The target is a MULE transposase domain-containing protein from the Pentapetalae, a group of flowering plants, and its sequence may represent a single domain: MIIKRSTHELDRDDQASIRMWVERNKKSIFFYQDTSEMDPFILGIQTEWQLQQMVRFGRHNLVAADSTFGIKKLKYPLCTLLVFDSRHHALPVAWIITPSVVKSDMSKWTKALFGRAQSIERGWKINGCD

Its binding site spans helices, strands and loops, and is met by two helices of a 67-residue minibinder, which starts as: MSFKLTDDEKEFASYLKDKFKRHLESIAEALPDSDDEELQEQIYFMRAAFFILLFLYLRRRRRRRRR

Computed backbone of the complex, before any changes:
């Protein structure tokens, strides 16, 4: 694909490269959406081990860590999800890269993330009253 | 150099490196001492995320050139 040098094709080649990488690593990619006319780029990463930790510890205190503290927000912020393990240490269990803070877009990847946990433990949910 | 990282971009990259380092330290403490494989997996994905973020950000600076 990179054989074609056109800047139009370079943009397509760049997205194709990310898409191919996602396909090669799909066990650890819980959600992926290319940029399109109506949809923002979204990439959600969680290893199998992180999934197990989220299921194990996340029913009580899953929290999102905002990456904008102290730094001017860039186009593609990184969002980190944390749980507190049995030693009460914060443990990162997922990373999300997206330019969108729109709730409907966030719902897409949160739904995918929670569905992943529910496929392992039926009835799993965050204690969301808090 | 007109295509070098700006000061804001350098600050974000430094913040991201520091954040990844802290995350790796937390994961390393949570893993059994013999489970280096998961730590390497984390390093792999953090490097990939860093590359993807940087790539997406920098591509807006390229000029179209075709022959």
């Amino acid at each position: 694909m990179i054989i074609k040098r056109s800047t139009h094709e370079l943009d397509r080649d760049d997205q194709a490269s990310i898409r191919m990488w996602v396909e090669r690593n799909k066990k650890s990619i819980f959600f992926y959406q290319d940029t399109s006319e109506m949809d923002p780029f979204i990439l959600g990463i969680q290893t199998e081990w992180q999934l197990q930790q989220m299921v194990r510890f996340g029913r009580h205190n899953l929290v999102a860590a905002d990456s904008t503290f102290g730094i001017k927000k860039l186009k593609y912020p990184l969002c980190t999800l944390l749980v507190f393990d049995s030693r009460h240490h914060a443990l990162p269990v997922a990373w999300i890269i997206t330019p969108s803070v729109v709730k409907s877009d966030m719902s897409k990847w949160t739904k995918a993330l929670f569905g992943r946990a529910q496929s392992i433990e039926r009835g799993w949910k965050i204690n969301g009253c808090d | 150099m007109s295509f070098k990282l700006t000061d804001d971009e350098k600050e974000f990259a430094s913040y991201l490196k520091d954040k990844f380092k802290r995350h790796l330290e937390s994961i390393a403490e949570a893993l059994p001492d013999s489970d280096d494989e998961e730590l390497q997996e984390q390093i792999y994905f953090m490097r990939a995320a860093f590359f993807i973020l940087l790539f997406l950000y920098l591509r807006r600076r390229r000029r179209r050139r075709r022959r």

The target's helices contribute Trp21, Asn25 and Trp49 to the site, its strands Ile45, Leu78, Thr80, Trp95 and Ile97, and its loops Thr47, Phe69, Leu74 and Lys75. All structures and outcomes here are computed predictions, untested by experiment. Each candidate mutates the parent sequence, meaning the best binder so far, and is compared with it.

Candidate 1 combines Leu31→Val, Tyr44→Asn and Leu56→Tyr. The leucines rest on target Trp49 and Phe41 respectively, and the tyrosine hydrogen-bonds to target Trp21 and Asn25. Predicted affinity falls sharply. The model cannot place the binder reliably, so the damage cannot be traced to one mutation.

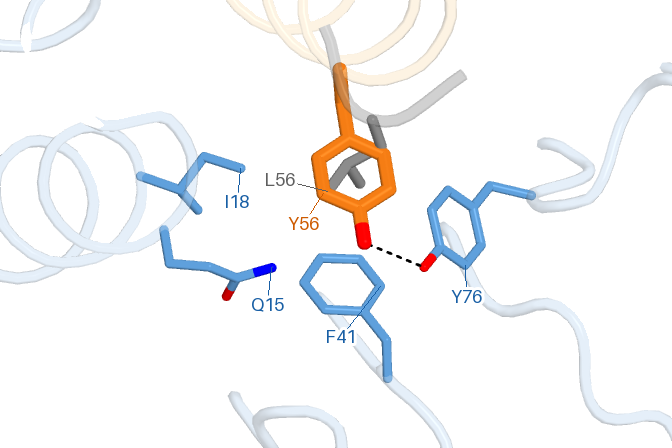
Leu56→Tyr near target Phe41 and Tyr76, with the old side chain gray, the new one orange and target residues blue. Each close-up shows one of several predicted models, with close polar atoms joined by dashes; some don't hold up in repeat predictions, and the text doesn't count them.

Candidate 2 carries Ala49→Gln and Arg59→Tyr. The alanine grazes target Ile45 and Ile97, the arginine target Gln15. The pair is expected to hurt. The glutamine presses against target Ile45, Trp95 and Ile97, and the binder shifts, perhaps because a polar amide suits this hydrophobic patch poorly.

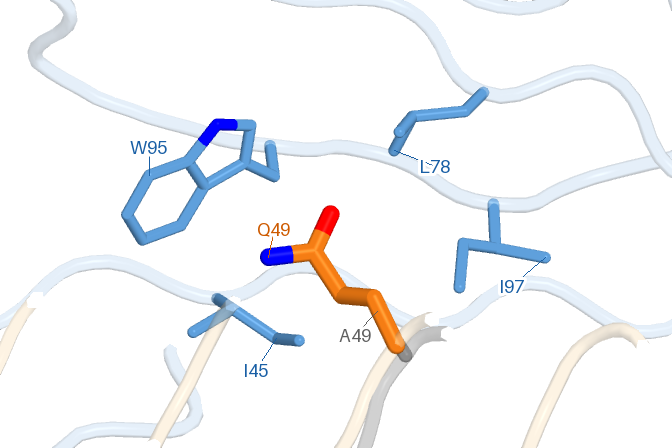
Ala49→Gln with target Ile45, Trp95 and Ile97.

In candidate 3, Asp8→His changes a residue with no stable partner, and Phe20→Met one that brushes target Leu78. Predicted affinity is about the same. The binder shifts, but neither new side chain engages the target much.

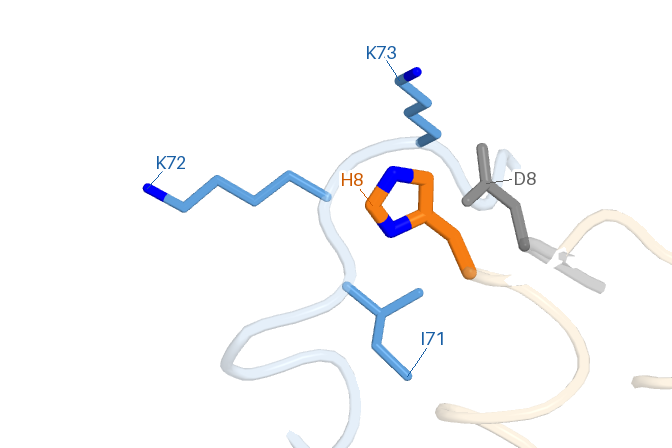
Asp8→His with target Ile71, Lys72 and Lys73.

Candidate 4 makes Lys19→Arg, where the lysine lies against target Leu78. By the model, it is about as likely to bind. The arginine forms a salt bridge with target Asp66, possibly offset by binder Tyr15 leaving target Ser67.

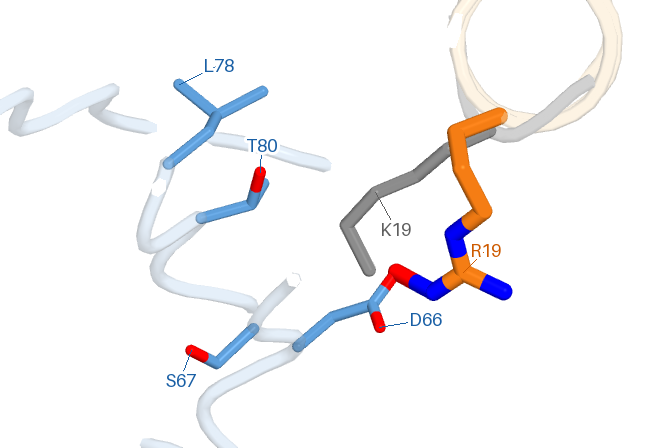
Lys19→Arg with target Asp66, Ser67 and Leu78.

Candidate 5 has Arg63→Gln and Arg64→Tyr, at positions without lasting target contact. Predicted affinity hardly moves. The replacements find no partner either, which probably explains this.

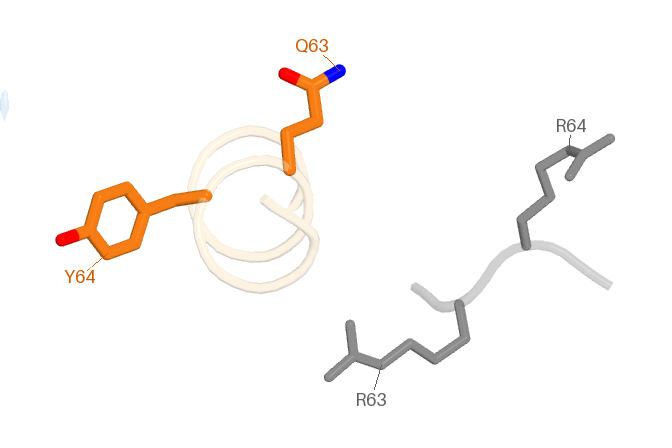
Arg63→Gln and Arg64→Tyr, with the old binder overlaid on the new pose and no target residue near enough to draw.

Candidate 6 pairs His23→Glu with Arg60→Glu. The histidine touches target Thr80 and Pro92 and hydrogen-bonds to target Trp95, while the arginine sits near the positive charge of target Lys75. Predicted affinity rises, and both mutations enter the parent sequence. Binder Glu23 hydrogen-bonds to both Thr80 and Trp95 of the target, and binder Glu60 lies against target Lys75. A carboxylate can accept bonds from a hydroxyl and an indole NH at once, and the charge reversal removes a repulsion, so either change could be responsible.

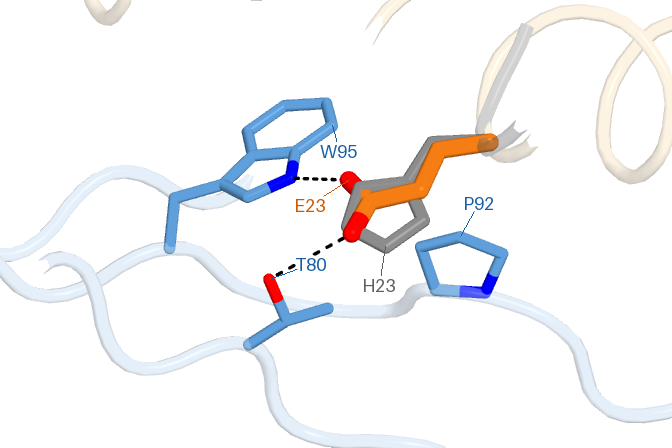
His23→Glu with target Thr80, Pro92 and Trp95.

Candidate 7 reverses a charge beside target Trp49 with Glu38→Lys. Little change in affinity is expected. The lysine only skims the ring, suggesting that this contact contributes little.

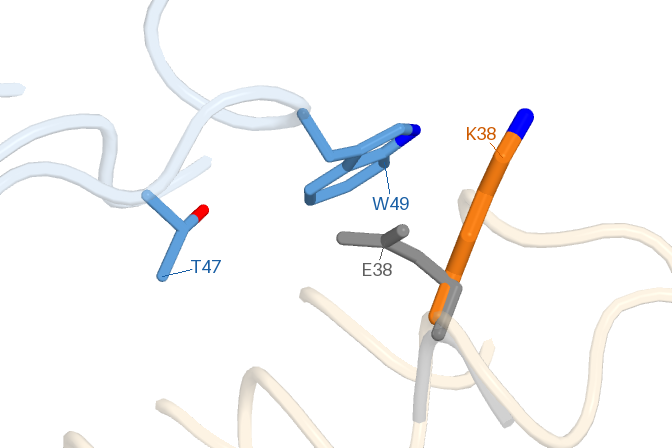
Glu38→Lys with target Thr47 and Trp49.

Candidate 8 brings Glu29→Arg, Leu56→Val and Glu60→Arg. On the target, the first residue grazes His89, the second meets Phe41 and Tyr76, and the third Lys75. Predicted affinity holds level, although the replacements make only glancing contacts. Since restoring binder Arg60 is tolerated here, Glu23 may have mattered more in candidate 6.

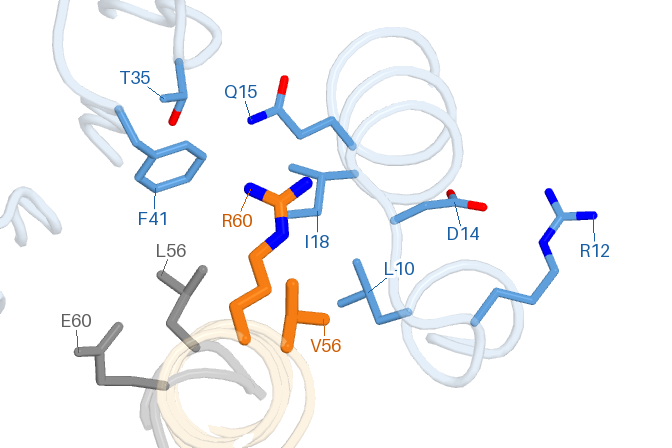
Leu56→Val and Glu60→Arg with target Ile18, Thr35 and Phe41.

Candidate 9 makes Glu29→Pro, at the light contact with target His89. It is less likely to bind, by the model. The proline has no stable partner, and binder Glu23 loses its packing against target Thr80. Lacking a backbone NH, proline probably disturbs the first helix.

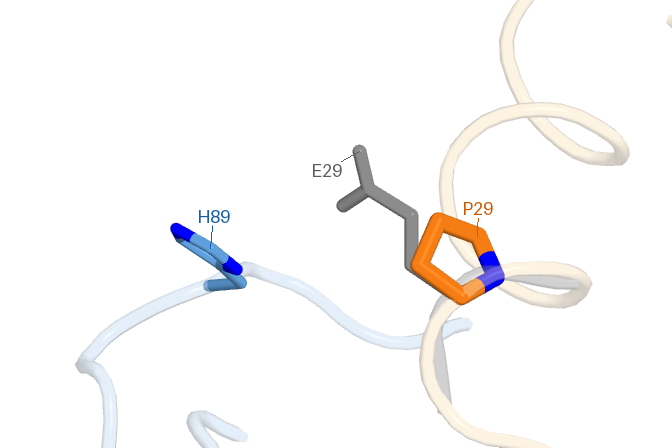
Glu29→Pro with target His89.

Candidate 10 combines Tyr15→Phe, Ala48→Glu and Ile52→Asn. The tyrosine hydrogen-bonds to the backbone of target Ser67. The other two touch target Trp21, with the isoleucine also reaching target Leu43 and Ile97. Predicted affinity is far lower, and no dependable binding arrangement emerges. Polar groups on a hydrophobic surface are a plausible cause, as is the missing hydroxyl.

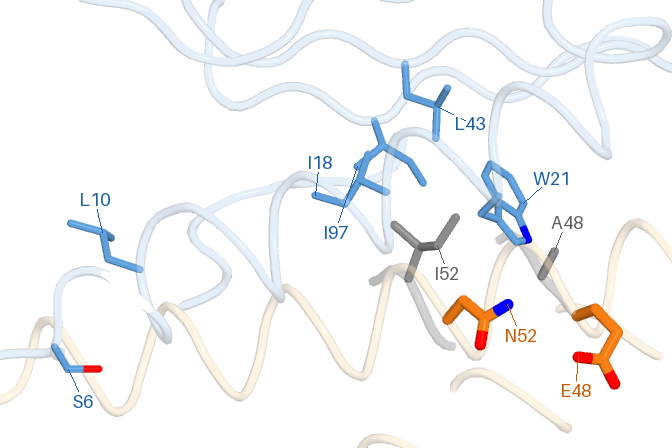
Ala48→Glu and Ile52→Asn with target Trp21, Leu43 and Ile97.

Candidate 11 carries Glu38→Ala, Phe45→Ser and Ala49→Val. The glutamate touches target Trp49, the phenylalanine spans target Trp21, Asn25, Ser28, Ile45 and Thr47, and the alanine grazes target Ile45 and Ile97. The set is expected to reduce affinity greatly. Binder Ala38 keeps its contact and Val49 reaches target Leu78 and Trp95, but the serine scarcely meets anything. Losing the ring's broad coverage is the likeliest cause, though it is not tested alone.

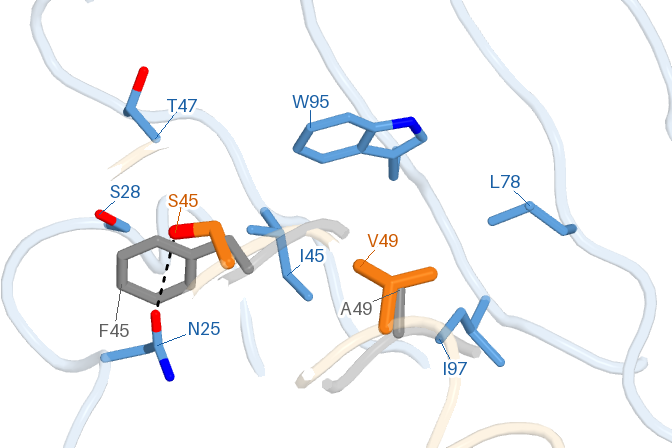
Phe45→Ser and Ala49→Val with target Ile45, Thr47, Leu78 and Trp95.

Candidate 12 makes Tyr44→Arg. The tyrosine lies against target Ile2, Arg5 and Trp21 and hydrogen-bonds to target Trp21 and Asn25. Predicted affinity falls. The arginine keeps only the bond to target Asn25, which apparently cannot replace the ring's contacts.

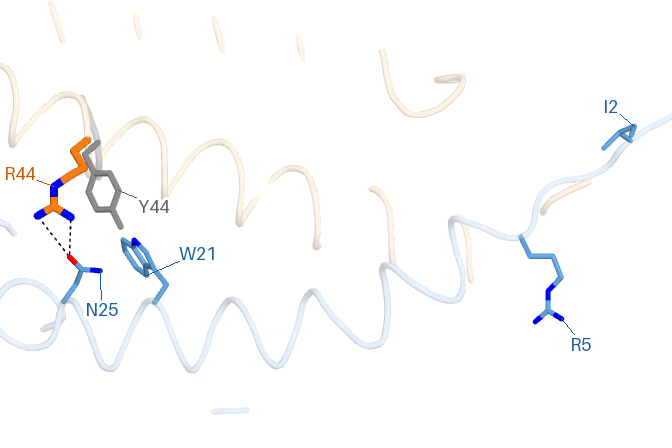
Tyr44→Arg with target Ile2, Arg5, Trp21 and Asn25.

In candidate 13, Arg47→Trp replaces a residue touching target Ile3. The mutation is expected to be neutral. The tryptophan finds no lasting contact, so this position seems peripheral.

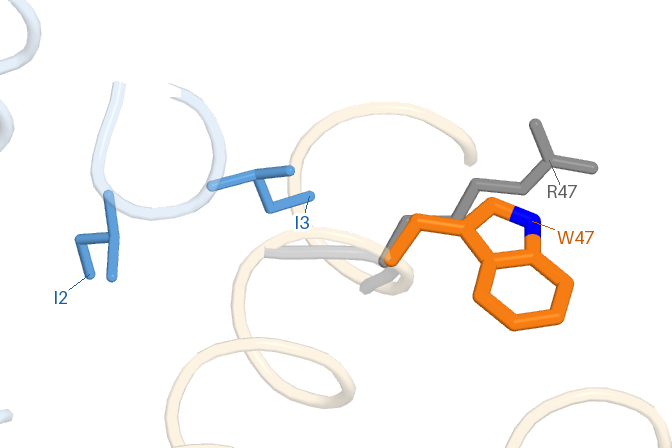
Arg47→Trp with target Ile2 and Ile3.

Candidate 14 has Lys19→Glu, Glu38→Leu and Arg63→Trp. The lysine touches target Ser67 and Leu78 and hydrogen-bonds to target Thr80, the glutamate meets target Trp49, and the arginine is free. Predicted affinity stays similar. Binder Glu19 gives up most of the lysine's contacts, Leu38 keeps its partner and Trp63 finds none. A new bond from binder Tyr15 to the backbone of target Gly70 may compensate.

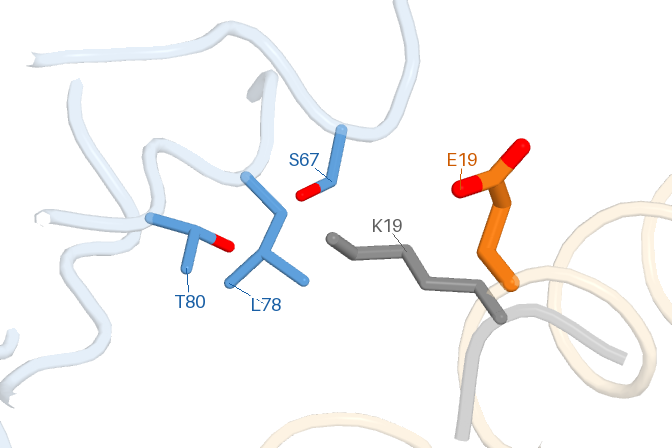
Lys19→Glu with target Ser67, Leu78 and Thr80.

Candidate 15 combines Phe12→Tyr, Lys19→Arg and Glu29→Arg, at residues that meet target Leu74, Leu78 and, lightly, His89. It is more likely to bind, by the model, and becomes the parent sequence. Binder Tyr12 stays on target Leu74, binder Arg29 is free, and binder Arg19 hydrogen-bonds to target Thr80 and the backbone of target Leu78. That backbone bond is an attractive explanation, but Lys19→Arg alone was neutral in candidate 4. Its value may depend on binder Glu23, acquired since, or the accompanying mutations may contribute.

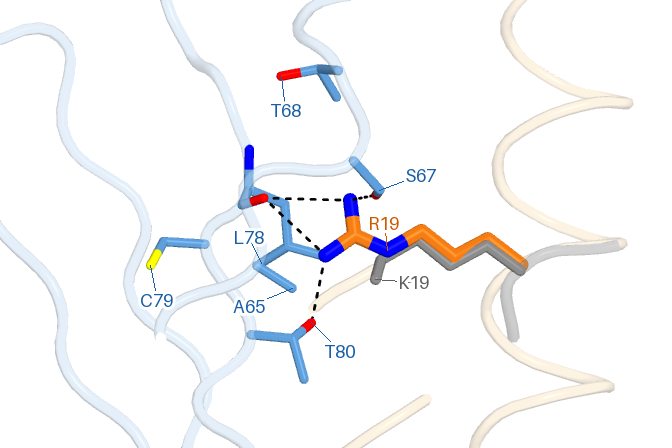
Lys19→Arg with target Ser67, Leu78 and Thr80.

Candidate 16 pairs Ala49→Phe with Leu53→Trp. The alanine sits lightly by target Ile45 and Ile97, and the leucine contacts target Tyr76, Leu78 and Ile97. Predicted affinity is lower. Both rings reach more of the target, but binder Arg19 loses its hold on target Leu78. The added bulk may prop the binder away from the strands.

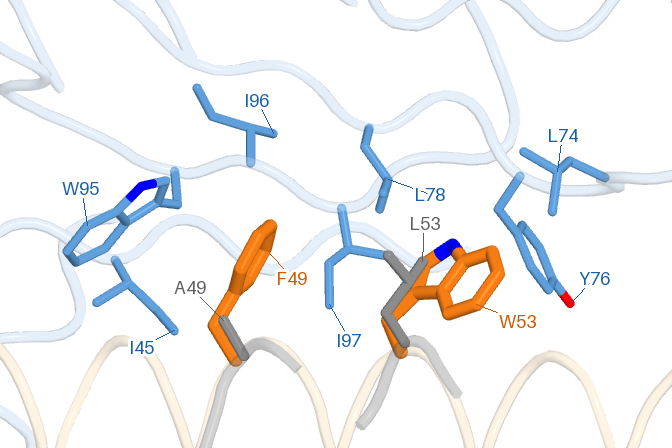
Ala49→Phe and Leu53→Trp with target Tyr76, Leu78, Trp95 and Ile97.

Candidate 17 makes Glu23→Lys, at the residue bonded to target Thr80 and Trp95. This is expected to reduce affinity. The binder shifts, the lysine lands on target Phe69, and contacts with target Leu74 and Leu78 are lost. Lysine's charged amine cannot accept hydrogen bonds, which probably removes an anchor.

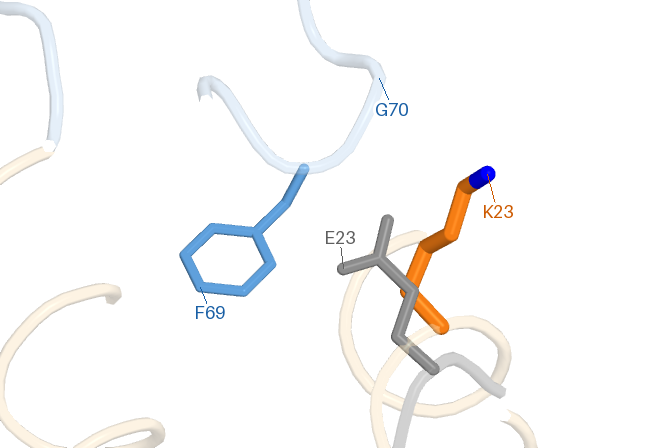
Glu23→Lys with target Phe69 and Gly70, the old binder overlaid on the new pose.

Candidate 18 makes Leu53→Ala, at the contact with target Tyr76, Leu78 and Ile97. Predicted affinity is higher, and the mutation joins the parent sequence. The alanine still touches target Leu78 and Ile97, while binder Glu11, Ala49 and Phe50 gain contacts with target Phe69, Trp95 and Leu78 respectively. A smaller side chain seems to let the helices settle closer, consistent with candidate 16.

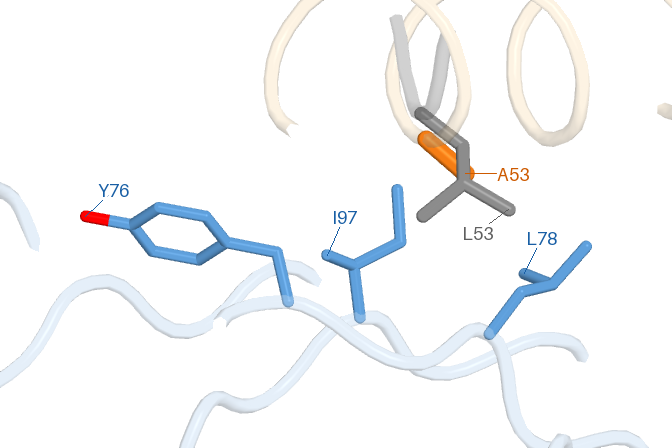
Leu53→Ala with target Tyr76, Leu78 and Ile97.

Candidate 19 carries Arg19→Ala and Gln42→Glu. The arginine hydrogen-bonds to target Leu78 and Thr80, and the glutamine bonds to target Thr47 and touches target Trp49. Predicted affinity falls steeply. The glutamate preserves the glutamine's contacts, but the alanine has none, and the first helix loses target Phe69 as the binder shifts. This points to the missing arginine, although candidate 14 tolerated glutamate there in an earlier parent sequence, and the new charge at position 42 may also cost something.

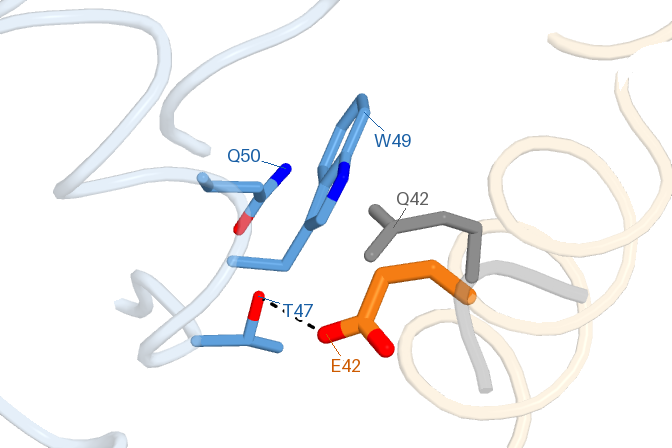
Gln42→Glu with target Thr47, Trp49 and Gln50.

The best design overall is candidate 18: MSFKLTDDEKEYASYLKDRFKRELESIARALPDSDDEELQEQIYFMRAAFFIALFLYLRERRRRRRR

It carries Phe12→Tyr, Lys19→Arg, His23→Glu, Glu29→Arg, Leu53→Ala and Arg60→Glu. Its interface is modelled with confidence, and its predicted affinity is far higher than that of the starting design.

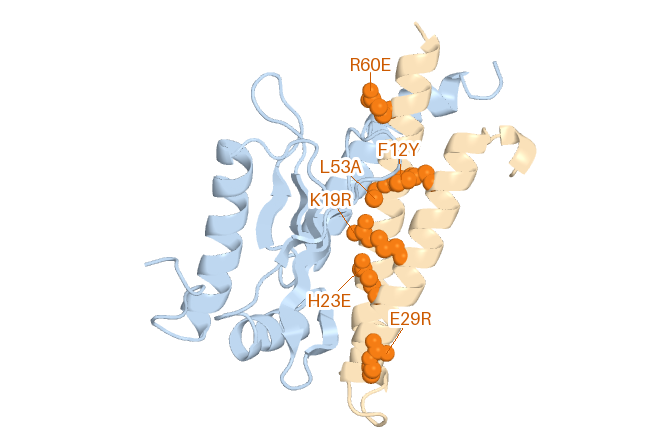
The final complex, with the target pale blue, the binder pale orange and side chains that differ from the start as orange spheres.

On the binder's first helix, the predictions favor polar side chains matched to the target's strands: glutamate at 23 to accept bonds from target Thr80 and Trp95 and, alongside it, arginine at 19 to reach the backbone of target Leu78. Aromatic rings at binder positions 12 and 15 cover the target loop bearing Phe69 and Leu74.

On the second helix, they favor aromatic Tyr44 and Phe45 and nonpolar Ala48 and Ile52 around target Trp21, with small residues at 49 and 53 facing the strands. Binder Glu60 complements target Lys75, though it appears dispensable, and binder positions 38, 47, 63 and 64 tolerate the substitutions tried. The predictions argue against proline within the first helix, lysine at 23 and loss of the ring at 44. On the less direct evidence of combined mutations, they also disfavor alanine at 19, polar replacements at 45, 48 and 52, and added bulk at 49 and 53.